# Nanobody design against a Streptomyces DSBA-like domain

The target is a DSBA-like thioredoxin domain-containing protein from Streptomyces.

Target sequence: MQRQLVTYAFDAYCGWCYGFGPTVRAFAETNADRIEVRVLSGGLFTGPRAKPVGEYPYIPQADARIGELTGAVFGEGYAKAFAEGTAVLDSADAATALAALTRQAPERALEFAGALQRAWYVDGRSLSDPATLHAVAAGQGGIDPDAVLAAYADPGTRRAAREEFREVRRLGVESFPSLLLHTPDGVRRLGGPMTTAQELTHAIGAR

Starting nanobody, numbered sequentially along the chain: QVQLQESGGGLVQPGGSLRLSCAASGTINSDYGMGWYRQAPGKERELVASIIYYGIPRYAESVEGRFTISRDNVKNTLYLQMNSLKPEDTAMYYCRDMASDSWGQGTQVTVSS

Predicted starting complex, target first:
């Protein structure tokens, strides 16, 4: 049986995506025999929106609500980084970091996305800092951190990450996180950030 | 359940301005997103502007620089300021809450001499 393509459009600096991570991983695992999940970075904080985190004063209130509703943990290091307020939220850097990791093991993209999100939302490490990427890679089994950093430095990796932003727009994604089922008739949205893995499984059809 | 009610539409000359309002009631996940959509007769409904995660605005290319989306979290109201209106902006305009996938009934905007 040919597996159906599901596109997961997200952004590493999106708190709702961080809260949704366990759900999308459970959904992908439960349905691995009939779906293939492709992870695309959407570019939430690009161009003029790539600003220091302190310029988004409503983030703490939103994160508290996300934690309450999803159980996501926002760590002590993140609280310190936000209080300092100087880390620039740059989705192009974050997307390039993910692309560098996925070049090493494309099938582990959801795992790598989660690791980058924890580096920010738990530890408060900037996803624009190559030291963050090195540490994330070193923490993954079977991943050579030096190969990841070499990939990160390759301008082709950044171009590929930015092409993901364009593809997410072409797919009509309106907000993050989004799961899109590809069918012969087009793409269909499977649910939103509060949709459960069971509901997502139902949405792709019982058979 | 989220209920949405649009207002502020009307007839305006080319180059004119209108301000649309969308009053929301019920449980809203404002952080995920709300948006303005439009549908001209015989056309597909299209996204015009949205305000998503942390209040980040996004715009269709056809309206960027002319339209401004904003939200008043105290009044639970979404706004669309439409400047430099053109005949091709003529459409029924709808408000949507993306988390609940709830739609308003729409407000007509007509740009004509």
């Amino acid at each position: 049986m040919q597996r159906q393509l599901v596109t997961y459009a997200f952004d590493a600096y999106c708190g709702w995506c961080y809260g949704f991570g366990p759900t999308v991983r459970a959904f992908a695992e439960t349905n691995a025999d009939r779906i293939e999940v492709r992870v695309l970075s959407g570019g939430l904080f690009t161009g003029p929106r790539a600003k220091p985190v302190g310029e988004y004063p409503y983030i703490p209130q939103a994160d508290a609500r996300i934690g309450e509703l999803t159980g996501a943990v926002f760590g002590e290091g993140y609280a310190k980084a936000f209080a300092e307020g100087t880390a620039v939220l740059d989705s192009a850097d974050a997307a390039t970091a993910l692309a560098a990791l996925t070049r090493q093991a494309p099938e582990r993209a959801l795992e790598f996305a989660g690791a980058l999100q924890r580096a920010w939302y738990v530890d408060g490490r900037s996803l624009s800092d190559p030291a963050t990427l090195h540490a994330v890679a070193a923490g993954q089994g079977g991943i050579d951190p030096d190969a990841v950093l070499a990939a990160y430095a390759d301008p082709g990796t950044r171009r590929a990450a930015r092409e993901e932003f364009r593809e997410v727009r072409r797919l009509g994604v309106e907000s993050f996180p989004s799961l899109l089922l590809h069918t012969p008739d087009g793409v269909r949205r499977l649910g939103g950030p509060m949709t459960t893995a069971q509901e997502l499984t139902h949405a792709i059809g019982a058979r | 359940q989220v209920q949405l009610q649009e207002s502020g539409g009307g007839l305006v000359q080319p180059g004119g301005s209108l301000r649309l309002s969308c009053a929301a009631s019920g449980t809203i996940n404002s952080d995920y997103g709300m948006g303005w959509y439009r549908q001209a007769p015989g056309k597909e409904r299209e996204l015009v502007a949205s305000i998503i995660y942390y209040g980040i605005p996004r715009y269709a290319e056809s309206v960027e620089g002319r339209f401004t989306i904003s939200r008043d979290n105290v009044k639970n109201t979404l706004y669309l300021q439409m400047n430099s209106l053109k005949p091709e902006d003529t459409a029924m305009y709808y408000c949507r809450d993306m988390a609940s996938d709830s739609w308003g009934q729409g407000t007509q905007v007509t740009v004509s001499s």

All structures and effects described here are computed predictions of the interface, not measurements.

## The target's E174–P177 loop and nearby helices

The first design changes M98->H in CDR3, and predicted binding stays about level. Methionine rests against target E174, whereas histidine touches and hydrogen-bonds to neighboring S175. Binder D31 also loses contact with target A62, so gains and losses may cancel. The starting nanobody remains the parent, the best design so far.

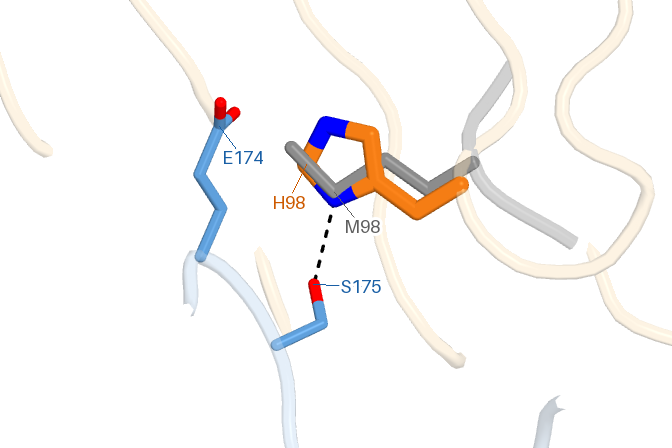
M98->H beside target E174 and S175, with the old side chain gray, the new one orange and target residues blue. Each close-up shows one of several predicted models, with close polar atoms joined by dashes; a bond that most other predictions lack is treated as absent in the text.

With I52->Y in CDR2, the modelled interaction gets weaker. Tyrosine keeps isoleucine's contact with target L44 and reaches S175. However, binder Y32 trades its hydrogen bonds with target S175 and P177 for one to the F176 backbone, suggesting that the bulky ring disturbs its neighbor. The change is dropped.

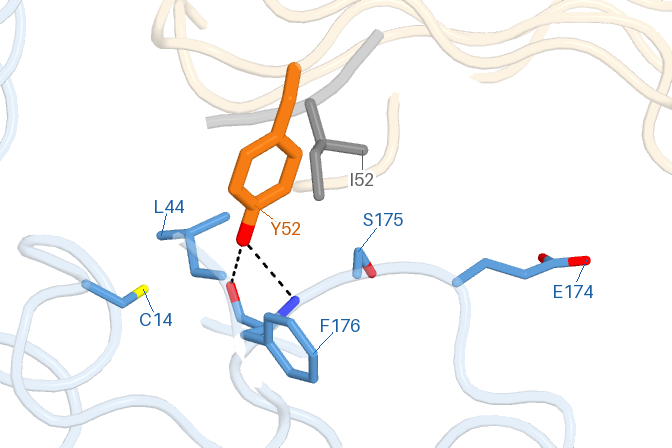
I52->Y with target C14, L44, E174, S175 and F176.

D31->L in CDR1 is predicted to diminish binding, so the parent stays. Aspartate lies against target W16 and A62 and forms a salt bridge with R65. Leucine touches Q61 and A62 but has no charge to offer the arginine, a likely cost. Binder Y32 also pulls away from target P177.

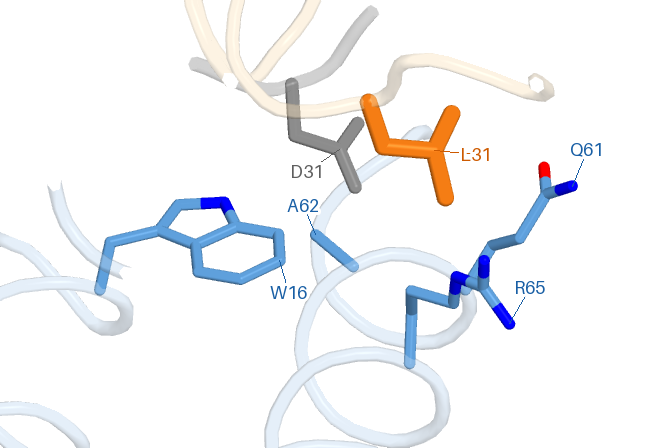
D31->L with target W16, Q61, A62 and R65.

Pairing N29->V in CDR1 with Y53->N in CDR2 gives a predicted gain. N29 only grazes target R65, while valine sets a nonpolar surface against W16. At binder position 53, tyrosine lies along target C14, G15, W16 and L44; the smaller asparagine keeps L44, touches F176, and hydrogen-bonds to S175 and the F176 backbone. Binder Y54 adds a hydrogen bond to target Y121. Neither change can be credited alone, and both enter the new parent.

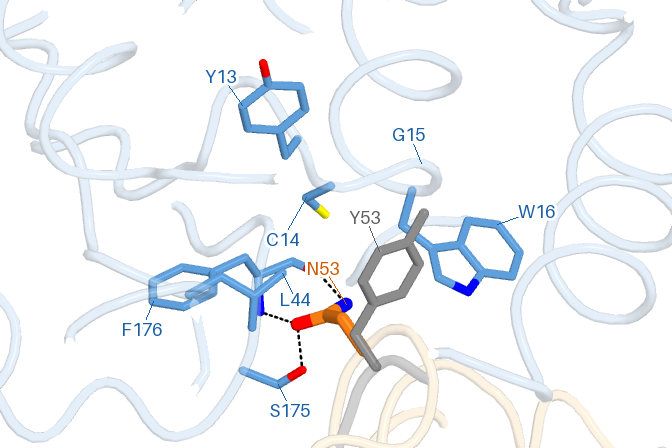
Y53->N with target Y13, C14, G15, W16, L44, S175 and F176.

Y32->W in CDR1 is computed to be strongly unfavorable and is discarded. Tyrosine sits among target W16, S175, F176, P177 and P193. Tryptophan retains these neighbors and adds G192, but its hydrogen bond goes to the backbone of F176 instead of P177, and binder Y54 loses target D63. The larger ring may fit poorly, though the contacts hardly explain so large a loss.

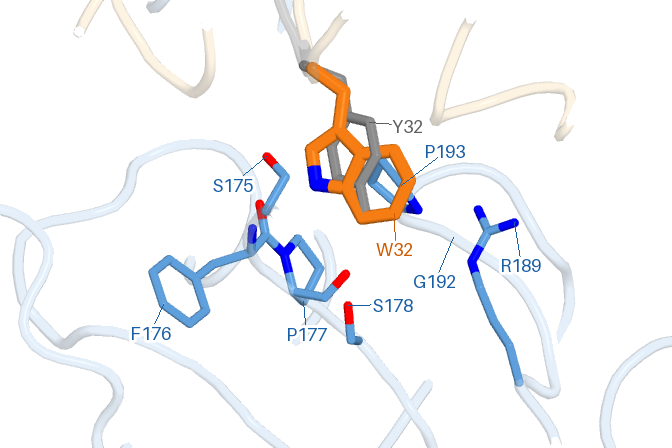
Y32->W with target S175, F176, P177, S178, R189, G192 and P193.

N53->Q leaves the modelled interaction essentially unchanged. The longer amide preserves the hydrogen bonds to target S175 and the F176 backbone, while leaning on W16 instead of L44 and F176. Binder Y54 loses target D63 and Y121, and binder I28 gains a backbone hydrogen bond to target R65. Either amide seems to serve, and the parent keeps asparagine.

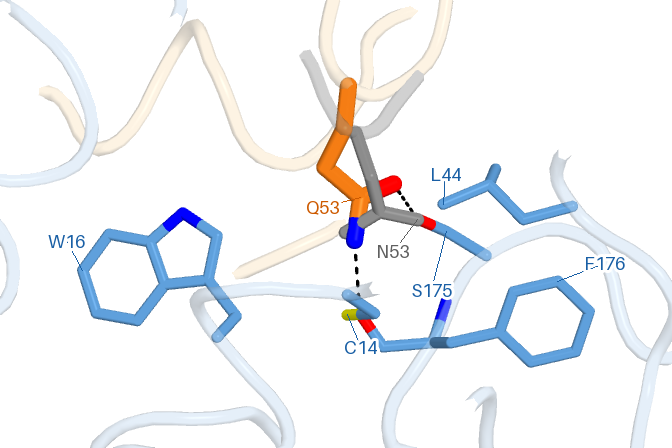
N53->Q with target C14, W16, L44, S175 and F176.

Combining D31->Y and I52->L produces a predicted loss. Y31 meets target Y58 and A62 and hydrogen-bonds to Q61, but gives up the R65 salt bridge. L52 shifts from target L44 toward E174, still touching S175. Losing either the charge pair or the nonpolar contact could be responsible, and neither change is kept.

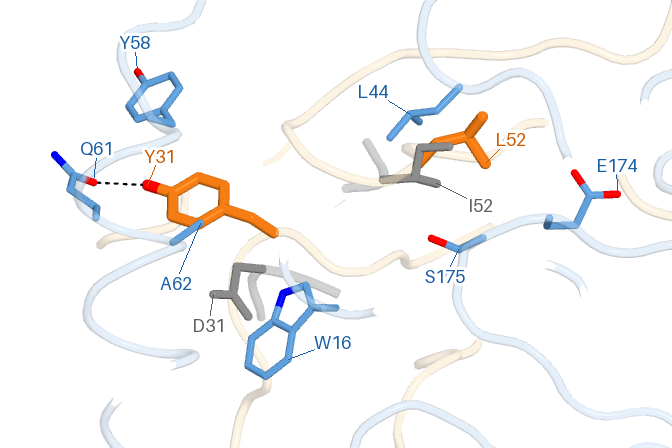
D31->Y and I52->L with target W16, L44, Y58, Q61, A62, E174 and S175.

When I52->N accompanies N53->F, the modelled interaction gets much weaker. The pair removes a nonpolar partner for target L44 and an amide that bonds to S175 and F176. The prediction settles on no reliable binding position, so the new contacts cannot be interpreted. The parent stands.

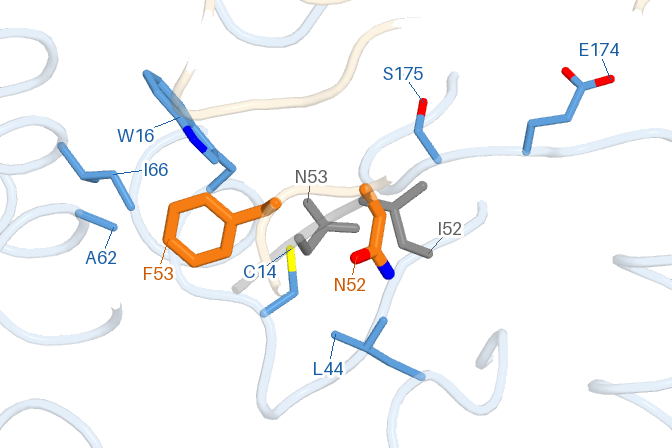
N53->F and I52->N with target C14, W16, L44, A62, I66, E174 and S175.

## The surface around target F176 and P193

Y32->F is computed to be roughly neutral. Phenylalanine occupies the same surroundings, target W16, S175, F176, P177 and P193, without the hydrogen bonds to S175 and P177. Binder A99 picks up a backbone hydrogen bond to target R189. The ring's fit appears to matter more than its hydroxyl. Tyrosine stays in the parent.

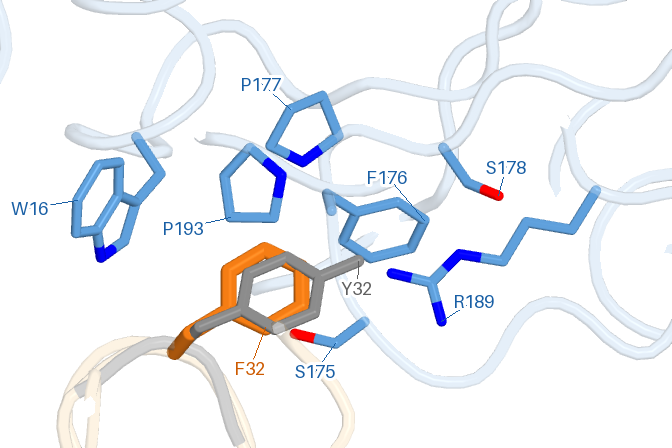
Y32->F with target W16, S175, F176, P177, S178, R189 and P193.

Y32->N brings a large predicted loss and is set aside. Asparagine hydrogen-bonds to the target F176 backbone, but all the ring's packing disappears, and binder N53 loses its bond to target S175. Comparing the substitutions here suggests that the site prefers a single aromatic ring, with tryptophan too big and asparagine too small and polar.

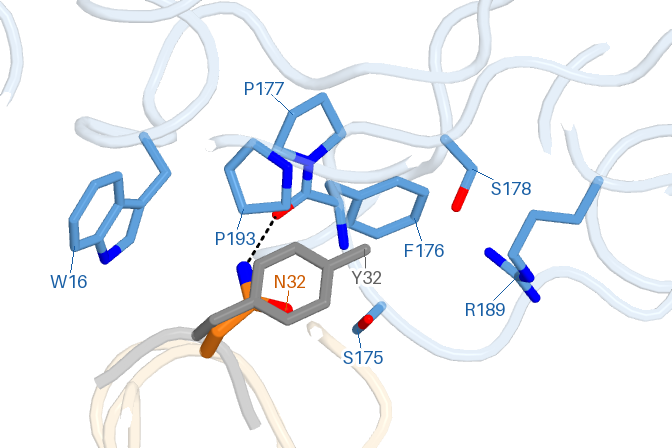
Y32->N with target W16, S175, F176, P177, S178, R189 and P193.

## The target's L44–R49 loop

I56->L in CDR2 is predicted to boost binding. Both isomers lie against target L44, F45 and R49, but leucine also reaches target Y56. Moving the branch farther from the backbone probably suits this largely nonpolar patch. CDR1 gains too: binder V29 touches target M194, and binder S30 and Y32 hydrogen-bond to target W16 and S178, respectively. This design becomes the parent.

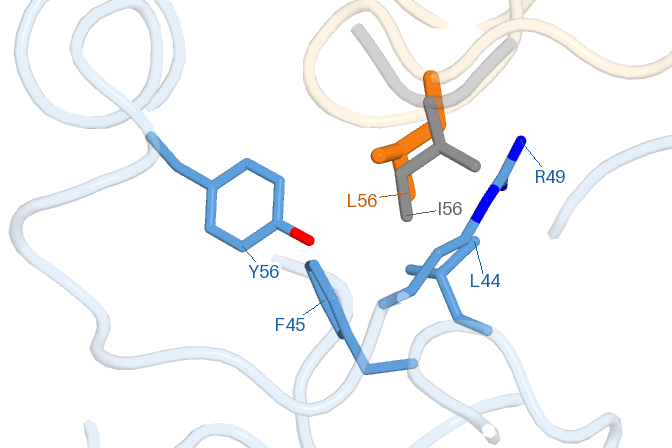
I56->L with target L44, F45, R49 and Y56.

## Target S175 and R189

Made on this parent, M98->H is computed to be favorable and is carried forward. Histidine now retains methionine's contact with target E174 while touching and hydrogen-bonding to S175, and its backbone bonds to R189. Binder Y32 also bonds to target R189, and framework L47 meets target E174, although a few packing contacts elsewhere lapse. The same change was neutral in the starting nanobody, so its value apparently depends on the surrounding residues.

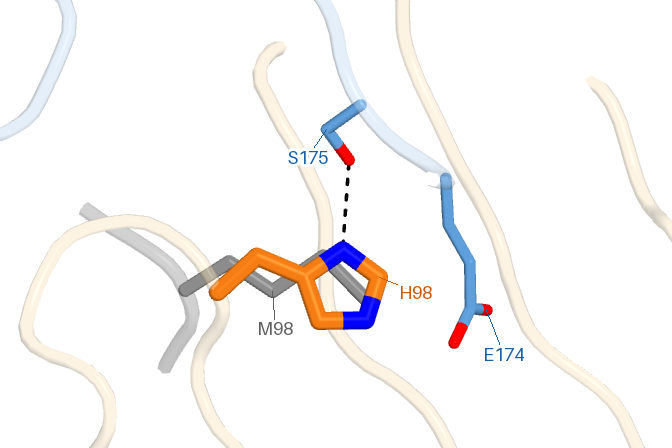
M98->H with target E174 and S175.

## The edges of the CDR loops and the target's I59–R65 stretch

Y54->P together with P57->R, both in CDR2, is predicted to diminish binding sharply. Y54 spans target L44, F45, I59, A62 and D63, with hydrogen bonds to G15, Y58 and D63. Proline touches only target L44, F45 and Y56. Binder R57 finds no stable partner, and the backbone bond from P57 to target R49 is lost. Either change could reshape the loop, and both are dropped.

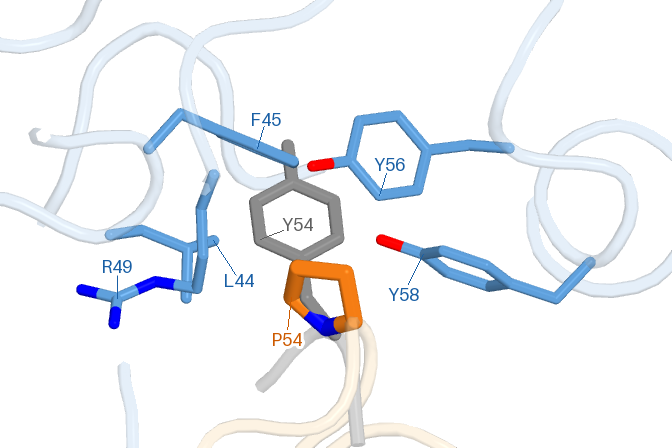
Y54->P, with the old binder overlaid on the new pose, beside target L44, F45, R49, Y56 and Y58.

The design with D31->P and H98->F shows a large predicted loss, leaving the parent in place. P31 touches target W16 but loses A62 and the R65 salt bridge. F98 keeps target E174 and the backbone bond to R189, yet lacks histidine's ring nitrogens and loses S175. Both changes remove polar interactions, and their shares of the loss cannot be separated.

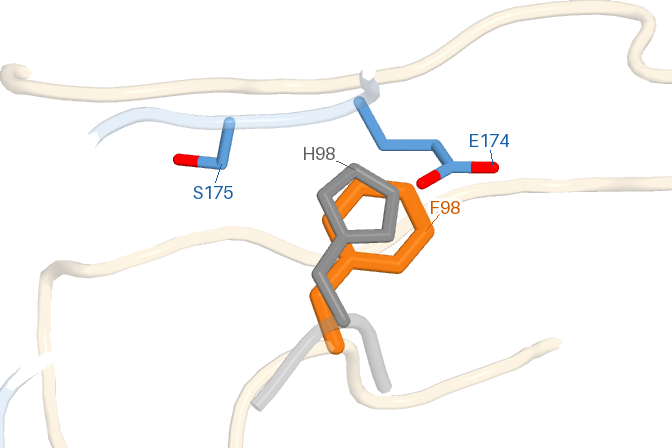
H98->F with target E174 and S175.

With Y32->P in CDR1 and R96->K in CDR3, the modelled interaction gets far weaker. Of tyrosine's broad set of contacts, proline retains only target P193, and binder D31 loses target A62 and R65. R96 only brushes target E174 in the parent, while lysine sits near the likewise positive target R189. Lost ring packing would echo Y32->N, but repulsion may contribute. Neither change is kept.

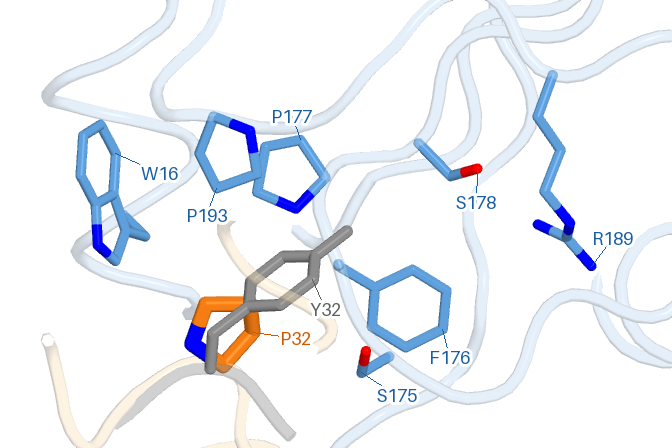
Y32->P with target W16, S175, F176, P177, S178, R189 and P193.

Y54->H is computed to be strongly unfavorable, and the parent is retained. Histidine still touches target F45 and I59, but loses L44, A62, D63 and all of tyrosine's hydrogen bonds. The salt bridge from binder D31 to target R65 goes too. The shorter, more polar ring seems unable to span the gap from the target's loop to its helix.

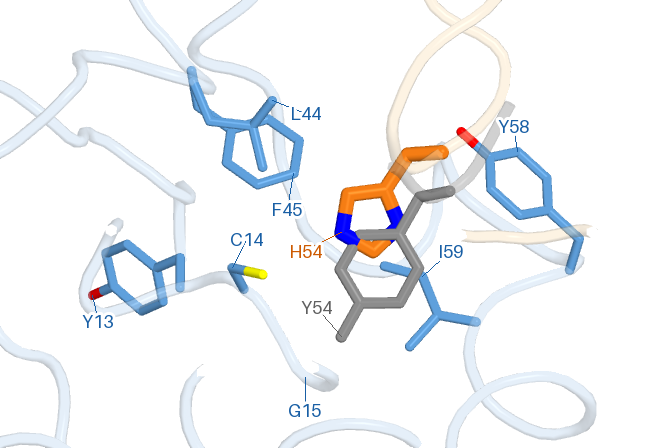
Y54->H with target Y13, C14, G15, L44, F45, Y58 and I59.

## What the target asks of a binder

The best design carries N29->V, Y53->N, I56->L and M98->H. Its predicted binding is far stronger than the starting nanobody's, and its interface is modelled with confidence.

Final nanobody: QVQLQESGGGLVQPGGSLRLSCAASGTIVSDYGMGWYRQAPGKERELVASIINYGLPRYAESVEGRFTISRDNVKNTLYLQMNSLKPEDTAMYYCRDHASDSWGQGTQVTVSS

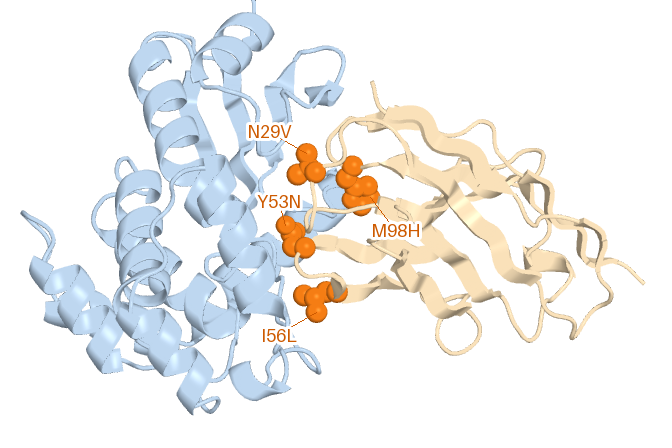
The final complex, with the target pale blue, the binder pale orange and side chains that differ from the start as orange spheres.

The predictions favor two aromatic anchors on the binder. Position 32 takes tyrosine or phenylalanine against target W16, F176 and P193. Position 54 does best with tyrosine reaching from target L44 and F45 to D63.

Around these anchors, they favor isoleucine at binder position 52 and leucine at 56, both against target L44, and aspartate at 31 facing target R65. An amide at binder position 53 suits the target F176 backbone, with its gain seen only alongside valine at 29, which rests on target W16. Once the other changes are present, histidine at binder position 98 suits target E174 and S175.

The predictions argue against tryptophan or asparagine at binder position 32, histidine at 54, tyrosine at 52 and removal of the charge at 31. Designs placing proline at 31, 32 or 54 also fare much worse, though each includes a second change.